Good morning. Our target was a PepSY domain-containing protein from Pseudomonadota, and the binder was an antibody Fv, a heavy-chain and a light-chain variable domain. The site posed a mixed chemical problem. Target Arg55, Arg56, Lys69 and Arg75 offered a lot of positive charge, while Ala44, Ile54, Met57 and Tyr64 offered greasy surface close by. A binder had to serve both. Everything you will hear, structures and outcomes alike, was computed, and no experiment stands behind it.

The target sequence was: MNKQLFRIALPLLLALSAGAASAHGDVKCTTKPKSEWKPHEELAQKLTKEGWQIRRMEATNSCYEVYAKDPKGKRVEAFFDPVTFARVEE

The starting antibody, numbered sequentially along each chain, was: VH: EVQLVESGGGLVQPGGSLRLSCAASGFTFSSYNMHWVRQAPGKGLEWVAEFRGLNGNTYYADSVKGRFTISADTSKNTAYLQMNSLRAEDTAVYYCARNRDYTGNILYDNTMQYWGQGTLVTVSS VL: DIQMTQSPSSLSASVGDRVTITCRASQSIKDFLAWYQQKPGKAPKLLIYSADTLQSGVPSRFSGSRSGTDFTLTISSLQPEDFATYYCQQDFIESVTFGQGTKVEIK

Computed backbone of the complex, before any changes:
């Protein structure tokens, strides 16, 4: 009947590190495999021509995720379909 | 193999000018970002300037704005740092650096993977 | 400007010690943080990017972590080749800033 025996939950802390990466994969953009995705350089060129200032781009399971300032200077985290380059809302 | 070789350092008087070059090879210059990072003797690293290969945009540390200009010649795969109105506090080893290879899930960022060996600039009367 | 405050400025340690270096950002930078190692007379070497991702070819004794704006580099068992100066670097949005460095010396 001692509650001190319940302190064996330490392994759960390791799973929290992986959870941060999983948050990026929750947005769904395409069902196509990565071999069919258009090159990320083409998306970067398109957004730069439109006035975006890209700082980082990541591939998720189904999206290109972009950290940038948009053309109005607003800091954004935006998701794009890697086949159509359409912006996908969260 | 990515290689970066700086040149153009030397001794210059305060108020003088100097142009550094960073000859690059092993990658498509227009796909990456180039940086200048300096290190004063016995001191830490200080970022100086960035040239973005994709669109030619440039960014500068406040300490050098209006005095330094980063540029690139993509046909020569060479970045430059034009340094004007030099001051004693600009004395440093100047490194050029390129951002990280686009591997894994981080496709574009500004972490500096490749570095030259540096060129010494001494500003002294 | 985003300031990166590194601590400690220096530390003395023995081979085999666990070493921890901390870097604090003056505002949120998400995971836009890298760690570098620099030996005297050499250019910096990238160790970790995106706060916790080990660069290819870097020994697994190096690790990075983030808690809010506090970032930690850990060397689990210090080796003779790890005596060097370590720098954090942020690249969030418009600027790039290095921490002031942490010198790891042999005890």
């Amino acid at each position: 009947m001692n509650k001190q025996l319940f302190r064996i939950a330490l392994p759960l802390l390791l799973a929290l590190s992986a959870g941060a990466a999983s948050a990026h994969g929750d947005v769904k953009c395409t069902t196509k495999p990565k071999s069919e995705w258009k090159p990320h350089e083409e998306l970067a060129q398109k957004l730069t021509k439109e006035g975006w200032q890209i700082r980082r781009m990541e591939a998720t399971n189904s999206c290109y995720e972009v950290y940038a300032k948009d053309p109005k200077g607003k800091r954004v985290e935006a998701f794009f379909d890697p086949v159509t380059f359409a912006r996908v809302e969260e | 193999e990515v290689q970066l070789v700086e040149s153009g350092g030397g001794l210059v008087q305060p108020g003088g000018s100097l142009r550094l070059s960073c000859a690059a090879s092993g990658f498509t210059f227009s796909s990456y970002n180039m940086h200048w990072v300096r290190q004063a003797p016995g001191k830490g690293l200080e970022w100086v300037a960035e040239f973005r290969g994709l669109n030619g945009n440039t960014y500068y540390a406040d300490s050098v704005k209006g005095r330094f200009t980063i540029s690139a010649d993509t046909s020569k795969n060479t970045a430059y740092l034009q340094m004007n109105s030099l001051r004693a506090e600009d004395t440093a080893v100047y490194y050029c650096a390129r951002n990280r290879d686009y591997t894994g899930n981080i496709l574009y960022d500004n972490t500096m993977q490749y570095w030259g060996q540096g060129t010494l600039v001494t500003v002294s009367s | 400007d985003i300031q990166m405050t590194q601590s400690p400025s220096s530390l003395s340690a023995s081979v085999g010690d666990r070493v921890t270096i901390t870097c604090r950002a003056s505002q949120s930078i998400k995971d836009f943080l890298a760690w570098y190692q620099q030996k005297p007379g050499k250019a910096p070497k990238l160790l970790i990017y995106s706060a916790d991702t080990l660069q290819s070819g870097v020994p697994s004794r190096f690790s990075g972590s983030r808690s809010g704006t506090d970032f930690t580099l850990t060397i689990s068992s210090l080796q003779p080749e790890d005596f060097a100066t370590y720098y954090c670097q942020q690249d969030f949005i418009e600027s790039v800033t290095f921490g002031q460095g942490t010198k790891v010396e042999i005890k």

In the starting model, heavy-chain Glu50 and light-chain Asp31 formed salt bridges with target Arg55 and Arg56. Heavy-chain Leu107, in the third heavy-chain loop (CDR-H3), lay against His40, Met57, Glu58, Ala59 and Tyr64. This was our first current lead.

## Mutant 1

The first substitutions were heavy-chain Asn55Glu, in CDR-H2, and light-chain Ser95Leu, in CDR-L3. The Asn55Glu/Ser95Leu mutant should bind the target more avidly than the starting design, so it became the current lead.

The contacts explained little of this. Residue 55 rested against target Thr48 both before and after, and light-chain Ser95 exchanged a faint touch on Arg55 for no steady contact as Leu95. One inference is that a negative charge at 55 suited a helix that also carries Lys49. The pair was tested together, so neither substitution could claim the gain.

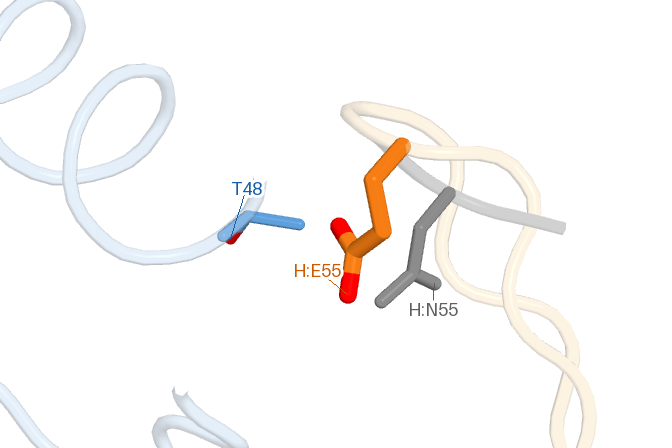
Close-up of heavy-chain Asn55Glu beside target Thr48, with the old side chain gray, the new one orange and the target blue. Here and below, any dashes link polar atoms that lie close in one sampled model; the discussion ignores those that don't recur across predictions.

## Mutant 2

Next came heavy-chain Glu50Arg, in CDR-H2, and heavy-chain Gly104Asp, in CDR-H3. With Glu50Arg/Gly104Asp, the binder may well bind the target less avidly, and the current lead stayed in place.

Glu50 had held target Arg55 in a salt bridge. Arg50 kept only a slight touch on Ile54, and the nearby hydrogen bond from heavy-chain Arg52 to the Ile54 backbone went too. Asp104 merely grazed Ala59, where Gly104 had made no steady contact. The likely reason is charge: a positive side chain replaced a negative one opposite a positive target residue.

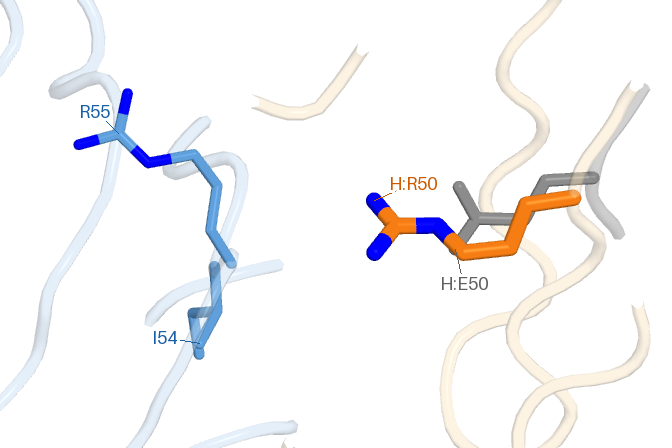
Close-up of heavy-chain Glu50Arg near target Ile54 and Arg55.

## Mutant 3

This mutant combined heavy-chain Glu55Asn, a return to the starting residue, with heavy-chain Tyr108Gly in CDR-H3 and light-chain Asp91Gly in CDR-L3. Per the model, Glu55Asn/Tyr108Gly/Asp91Gly probably impairs recognition of the target severely. The current lead was kept.

Tyr108 had covered target Ile54, Arg55, Arg56 and Met57, and its backbone had paired with that of Met57. Glu55 had rested on Thr48, and Asp91 had lightly met Arg55. In the mutant, none of the three new residues could be placed with confidence against the target. Losing the large aromatic side chain at 108 is a plausible cause, though three changes were made at once.

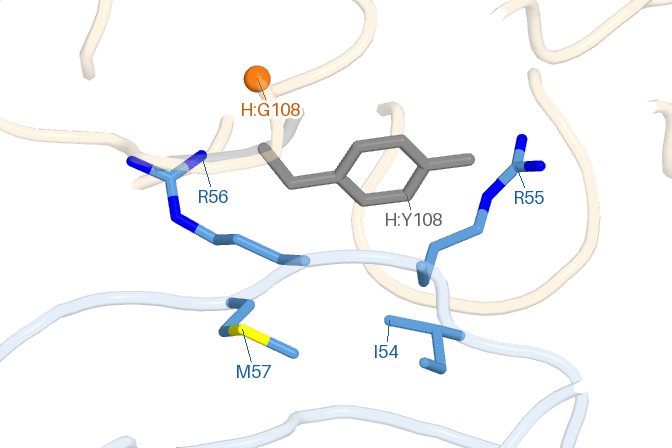
Close-up of heavy-chain Tyr108Gly near target Ile54, Arg55, Arg56 and Met57.

## Mutant 4

Here the substitutions were heavy-chain Leu107Ser, in CDR-H3, and light-chain Tyr49Trp, in the framework. The Leu107Ser/Tyr49Trp mutant should bind the target less avidly than the current lead, which therefore stood.

Leu107 had nestled among target His40, Met57, Glu58, Ala59 and Tyr64, with backbone hydrogen bonds to His40 and Met57. Ser107 kept only the backbone pairing with Met57. Residue 49 had no steady target contact in either form. We inferred that a small, polar side chain could not replace the greasy bulk of leucine in this pocket.

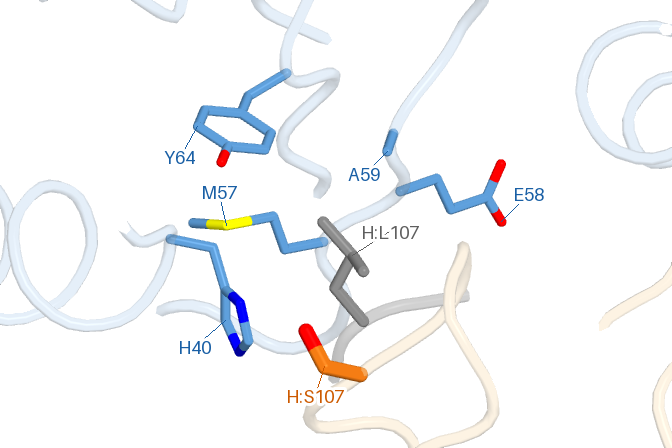
Close-up of heavy-chain Leu107Ser among target His40, Met57, Glu58, Ala59 and Tyr64.

## Mutant 5

We then had heavy-chain Ile106Asn in CDR-H3, light-chain Asp31Asn in CDR-L1 and light-chain Val96Phe in CDR-L3. With Ile106Asn/Asp31Asn/Val96Phe, the binder may well bind the target less avidly, and it was not carried forward.

Ile106 had lain on target Arg56; Asn106 made only weak contacts with Arg56, Met57 and Glu58. Asp31 had formed a salt bridge with Arg56, and Asn31 made no steady contact. Phe96 did gain a firmer surface on Arg55, and light-chain Asp91 picked up a new salt bridge with Arg56. The loss of charge at 31 may have mattered, but the three effects could not be separated.

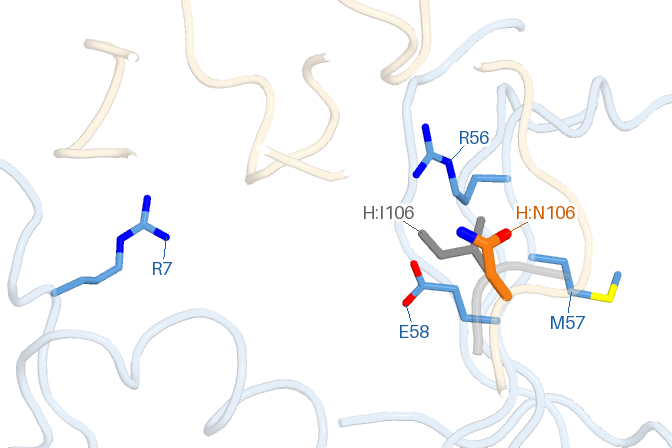
Close-up of heavy-chain Ile106Asn near target Arg56, Met57 and Glu58.

## Mutant 6

Next were heavy-chain Asn110Gln in CDR-H3, light-chain Asp52Leu in CDR-L2 and light-chain Val96Glu in CDR-L3. Per the model, Asn110Gln/Asp52Leu/Val96Glu probably leaves recognition of the target intact. With no gain predicted, the current lead remained.

Asn110 and Val96 had each touched target Arg55 only lightly. The Gln110 side chain now hydrogen-bonded to the Arg55 backbone, and Glu96 formed a salt bridge with Arg55. Residue 52 of the light-chain stayed clear of the target. New polar contacts, then, did not guarantee a better prediction. Perhaps Arg55 was already well served by heavy-chain Glu50.

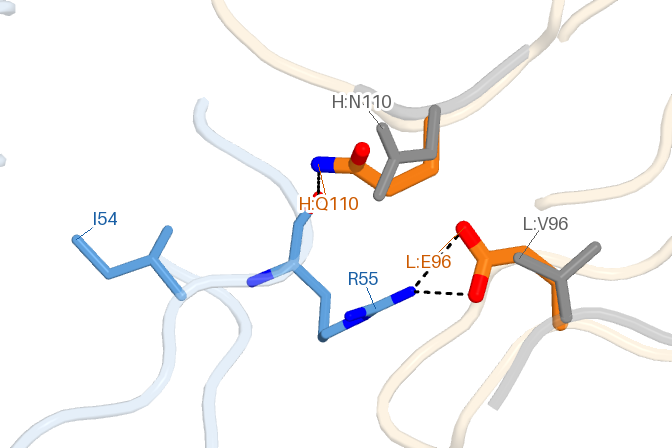
Close-up of heavy-chain Asn110Gln and light-chain Val96Glu near target Ile54 and Arg55.

## Mutant 7

The substitutions were heavy-chain Arg52Phe, in CDR-H2, and light-chain Phe92Tyr, in CDR-L3. The Arg52Phe/Phe92Tyr mutant should bind the target more avidly than the current lead, and it took over that role.

Arg52 had hydrogen-bonded to the Ile54 backbone, but its positive charge sat close to target Arg55. Phe52 lay against Thr48 instead. Phe92 had used its backbone to reach Arg55, whereas Tyr92 settled on Tyr67 and hydrogen-bonded to Glu77. Relief of like charge at 52 is a reasonable inference, but the two substitutions shared the credit.

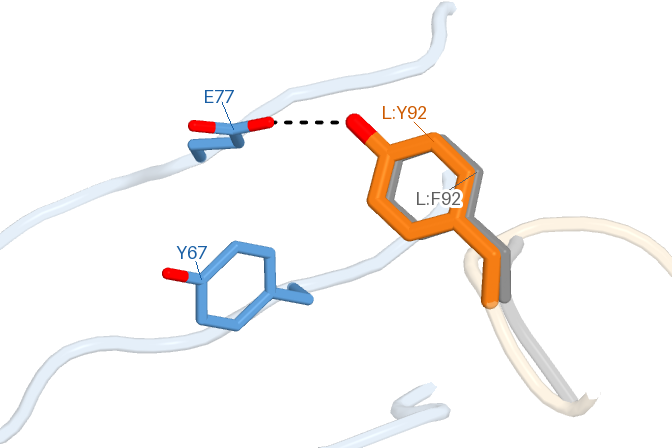
Close-up of light-chain Phe92Tyr near target Tyr67 and Glu77.

## Mutant 8

This time we had heavy-chain Leu54Tyr, in CDR-H2, and light-chain Leu95Ser, in CDR-L3, the latter a return to the starting residue. With Leu54Tyr/Leu95Ser, the binder may well bind the target just as before, and the current lead was retained.

Leu54 had covered target Glu41, Ala44 and Gln45, and Tyr54 covered the same three. Residue 95 brushed Arg55 in either form. Both side chains at 54 are large enough to span that patch, which fits the flat result.

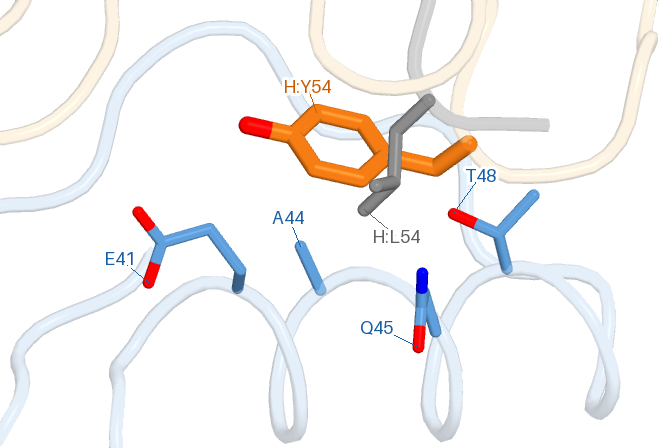
Close-up of heavy-chain Leu54Tyr near target Glu41, Ala44, Gln45 and Thr48.

## Mutant 9

Heavy-chain Leu54Tyr returned, now with heavy-chain Tyr102Thr and Ile106Glu, both in CDR-H3. Per the model, Leu54Tyr/Tyr102Thr/Ile106Glu probably impairs recognition of the target. The current lead held.

Tyr54 kept Glu41 and Ala44 but let go of Gln45. Residue 102 made no steady contact before or after. Ile106 had lain on target Arg56, while Glu106 only skimmed Arg56, Met57 and Glu58. Placing a negative charge near Glu58 may have hurt, although the trial did not isolate it.

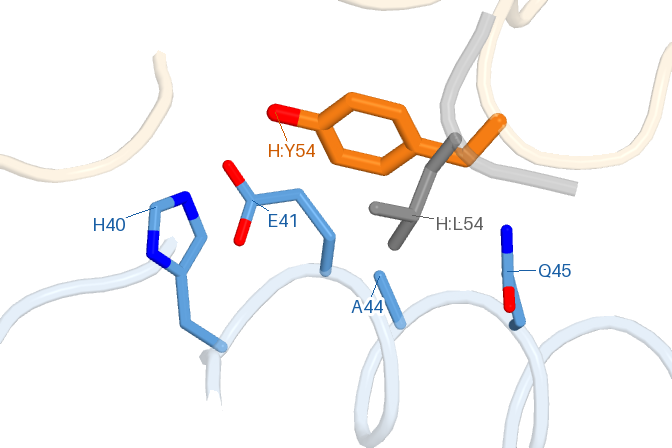
Close-up of heavy-chain Leu54Tyr near target His40, Glu41, Ala44 and Gln45.

## Mutant 10

Heavy-chain Leu54Tyr was then joined by light-chain Tyr92Phe and Ile93Gly, both in CDR-L3. The Leu54Tyr/Tyr92Phe/Ile93Gly mutant should bind the target just as the current lead does, so nothing was carried forward.

The whole binder settled somewhat differently on the target, which blurs any comparison. Tyr54 now met only Gln45. Phe92 gave up Tyr67 and the hydrogen bond to Glu77, and lay on Arg75. Gly93 lost the Ile93 contacts with Tyr67, Ala68 and Arg75 but gained a backbone hydrogen bond to Arg55. These gains and losses may have offset one another.

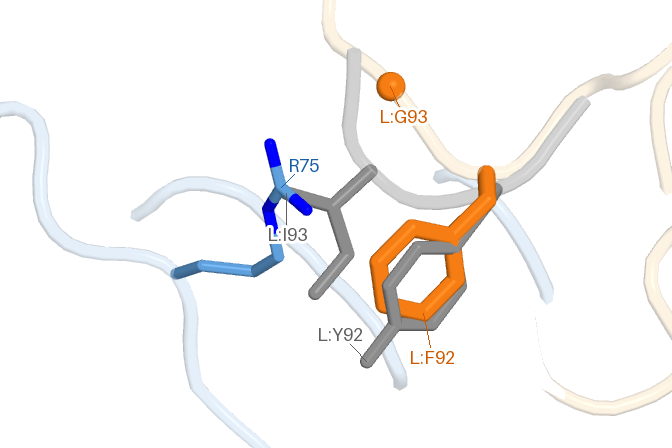
Close-up of light-chain Ile93Gly and Tyr92Phe near target Arg75, with the old binder laid onto the new pose.

## Mutant 11

We kept heavy-chain Leu54Tyr and light-chain Ile93Gly, left light-chain Tyr92 alone, and added heavy-chain Tyr102Thr. With Leu54Tyr/Tyr102Thr/Ile93Gly, the binder may well bind the target more avidly, and it became the current lead.

Tyr54 held Glu41 and Ala44. Thr102 gained a slight touch on target His40. Gly93 again traded side-chain contacts with Tyr67, Ala68 and Arg75 for a backbone hydrogen bond to Arg55, and neighboring Glu94 gained one to Gln53. The small glycine may have let this loop sit closer. Against the previous mutant, the difference lay in Thr102, the retained Tyr92, or both.

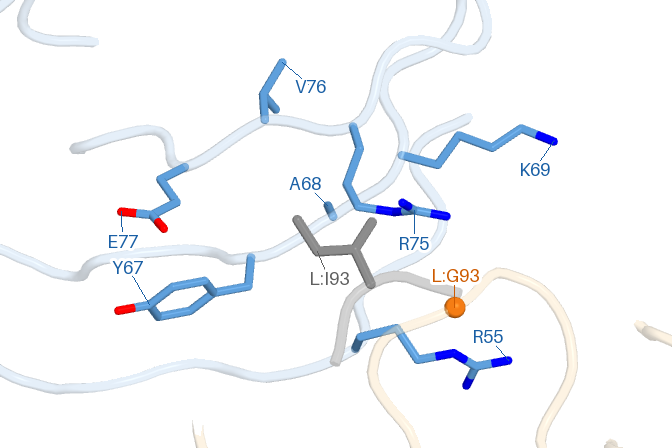
Close-up of light-chain Ile93Gly near target Arg55, Tyr67, Ala68, Lys69, Arg75, Val76 and Glu77.

## Mutant 12

Heavy-chain Ile106Glu was tried again, this time with light-chain Leu95Ser. Per the model, Ile106Glu/Leu95Ser probably leaves recognition of the target intact, and the current lead stayed.

Glu106 lost the Ile106 contact with target Arg56 and kept only faint ones with Met57 and Glu58. Residue 95 still just brushed Arg55. Elsewhere, light-chain Phe32 reached Arg55, and Asp91 and Gly93 gained backbone hydrogen bonds to Arg55 and Arg75. Those may have compensated. Glu106 was therefore tolerated here, despite the earlier loss in its company.

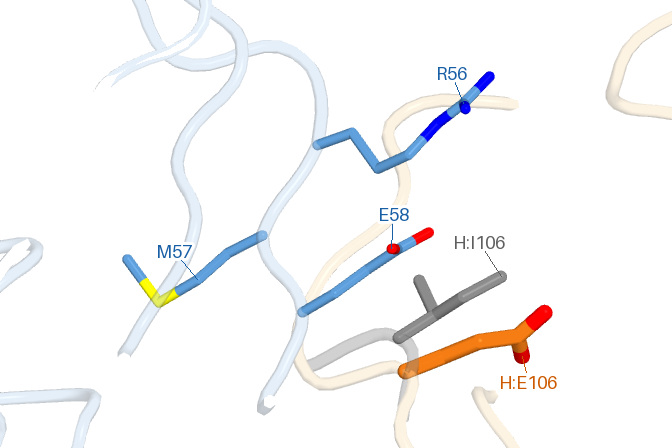
Close-up of heavy-chain Ile106Glu near target Arg56, Met57 and Glu58.

## Mutant 13

The next pair was heavy-chain Leu107Ile, in CDR-H3, and light-chain Ser50Asn, in CDR-L2. The Leu107Ile/Ser50Asn mutant should bind the target far less avidly than the current lead, which was kept.

Ile107 touched the same five target residues as Leu107 and kept the backbone pairing with Met57, but lost the backbone hydrogen bond to His40. Asn50 even gained a hydrogen bond to Arg56. Nearby, Ile106 and Tyr108 lost their contacts with Arg56. Isoleucine is as greasy as leucine, so greasiness alone was evidently not enough. The contacts did not fully explain so large a drop.

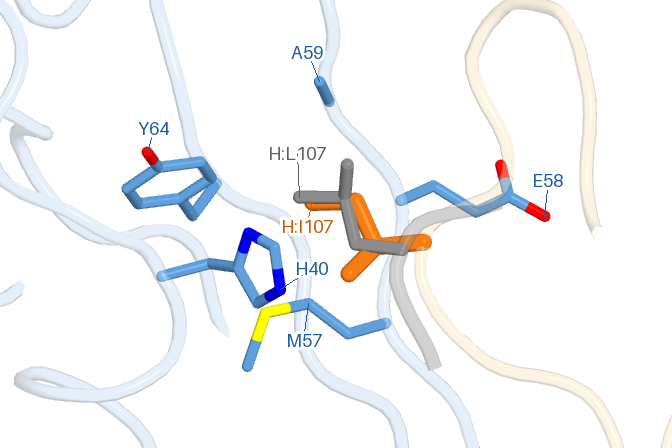
Close-up of heavy-chain Leu107Ile among target His40, Met57, Glu58, Ala59 and Tyr64.

## Mutant 14

Two CDR-L3 substitutions followed, light-chain Gly93Arg and Leu95Asp. With Gly93Arg/Leu95Asp, the binder may well bind the target less avidly, and the current lead went on unchanged.

Asp95 looked productive, with a salt bridge to target Arg55 and a hydrogen bond to Gln53. Arg93 lay over Tyr67, Arg75 and Val76, in place of Gly93's backbone hydrogen bond to Arg55. Light-chain Asp31 also lost its salt bridge with Arg56. A likely cost was the positive charge of Arg93 beside Arg75.

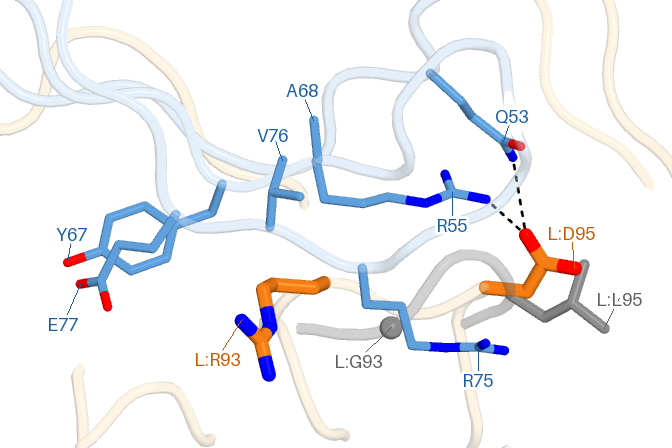
Close-up of light-chain Gly93Arg and Leu95Asp near target Gln53, Arg55, Tyr67, Ala68, Arg75, Val76 and Glu77, with the old binder laid onto the new pose.

## Mutant 15

Then came heavy-chain Glu50Gln in CDR-H2, heavy-chain Asn110Gly in CDR-H3 and light-chain Asp91Asn in CDR-L3. Per the model, Glu50Gln/Asn110Gly/Asp91Asn probably leaves recognition of the target intact. The current lead was not replaced.

Gln50 lost the salt bridge with target Arg55 and made no steady contact. Residues 110 and 91 touched Arg55 faintly before and after. Heavy-chain Asp109 gained a contact with Arg56, which may have helped to offset the loss. Neutral glutamine, unlike arginine, brought no like charge to Arg55.

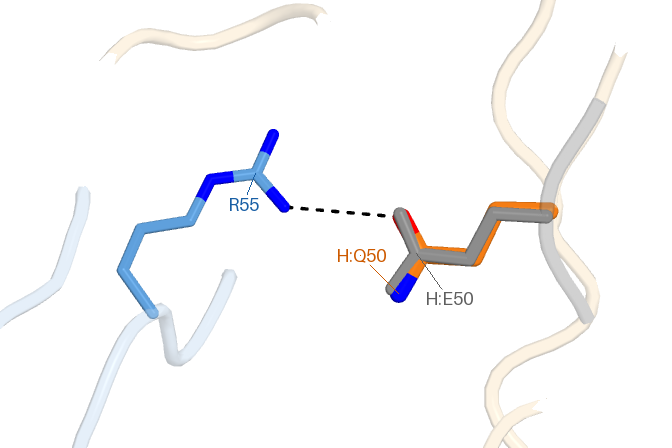
Close-up of heavy-chain Glu50Gln near target Arg55.

## Mutant 16

This mutant carried heavy-chain Asn105Asp and Tyr108Phe, in CDR-H3, with light-chain Glu94Asp, in CDR-L3. The Asn105Asp/Tyr108Phe/Glu94Asp mutant should bind the target more avidly than the current lead, and it became the new one.

Phe108 kept Ile54, Arg56 and Met57, released Arg55, and added His40 and Ala44. Asp105 preserved the contacts Asn105 had made with Ala59. Asp94 kept its salt bridge with Lys69 and added one with Arg75, though it lost a backbone hydrogen bond to Arg55. The less polar ring at 108 probably suited the greasy part of the site, but the three substitutions were not separated.

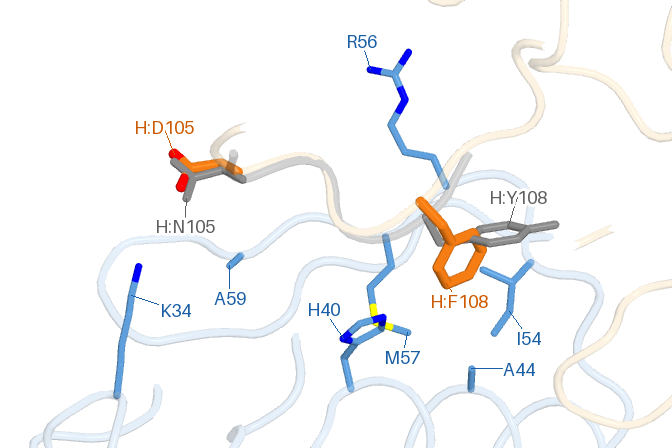
Close-up of heavy-chain Tyr108Phe and Asn105Asp near target Lys34, His40, Ala44, Ile54, Arg56, Met57 and Ala59.

## Mutant 17

Finally, we had heavy-chain Tyr59Arg, in CDR-H2, with Asp105Gly and Leu107Phe, in CDR-H3. With Tyr59Arg/Asp105Gly/Leu107Phe, the binder may well bind the target far less avidly, and it was set aside.

Arg59 still lay on target Gln53 but brought its positive charge close to Arg55, and Glu50 lost its salt bridge there. Gly105 kept the backbone pairing with Ala59 but not the side-chain contact. Phe107 reached the same residues as Leu107. Crowding positive charge around Arg55 is the clearest suspect, though not an isolated one.

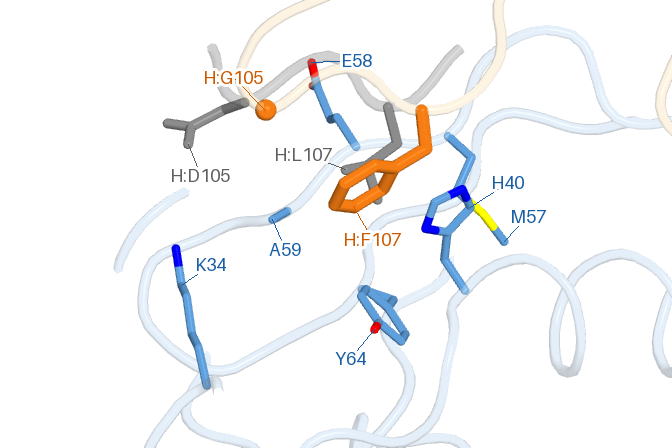
Close-up of heavy-chain Leu107Phe and Asp105Gly near target Lys34, His40, Met57, Glu58, Ala59 and Tyr64.

## What the target wanted

The overall best was mutant 16, predicted to bind far more avidly than the starting design. Its sequence was: VH: EVQLVESGGGLVQPGGSLRLSCAASGFTFSSYNMHWVRQAPGKGLEWVAEFFGYEGNTYYADSVKGRFTISADTSKNTAYLQMNSLRAEDTAVYYCARNRDTTGDILFDNTMQYWGQGTLVTVSS VL: DIQMTQSPSSLSASVGDRVTITCRASQSIKDFLAWYQQKPGKAPKLLIYSADTLQSGVPSRFSGSRSGTDFTLTISSLQPEDFATYYCQQDYGDLVTFGQGTKVEIK

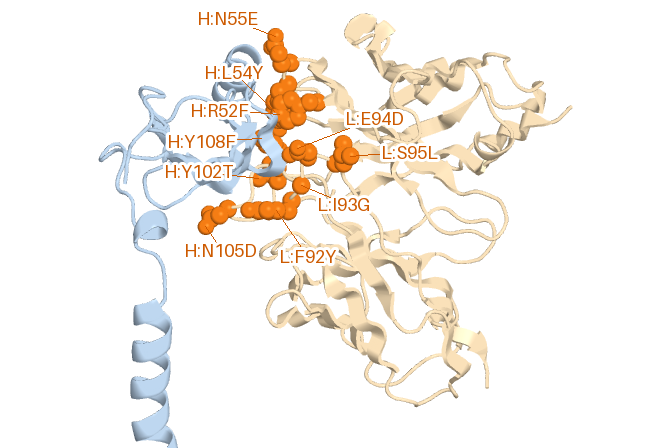
The whole final complex, with the target pale blue, the binder pale orange, and the side chains that differ from the start shown as orange spheres.

The predictions favored a greasy center with negative charge around it. At the center sat heavy-chain 107 and 108. Position 107 favored leucine: serine, isoleucine and phenylalanine all came with losses, each alongside other substitutions. Position 108 favored a large aromatic, with phenylalanine in the best design and glycine in one of the worst.

Around that center, the positive target residues favored acidic partners: heavy-chain Glu50 for Arg55, light-chain Asp31 for Arg56, and light-chain Asp94 for Lys69 and Arg75. At heavy-chain 50, neutral glutamine was tolerated in its combination, while arginine accompanied a loss. Extra acids facing Arg55, at light-chain 95 or 96, brought no predicted gain.

In CDR-H2, the predictions favored phenylalanine at 52 and glutamate at 55, and accepted either leucine or tyrosine at 54. Heavy-chain 106 was less settled: isoleucine was kept, and glutamate was neutral once and part of a loss once. In CDR-L3, glycine at 93 served well beside Tyr92. The thing to avoid, as far as these predictions go, was new positive charge near Arg55 or Arg75, along with any trimming of the greasy residues at heavy-chain 107 and 108.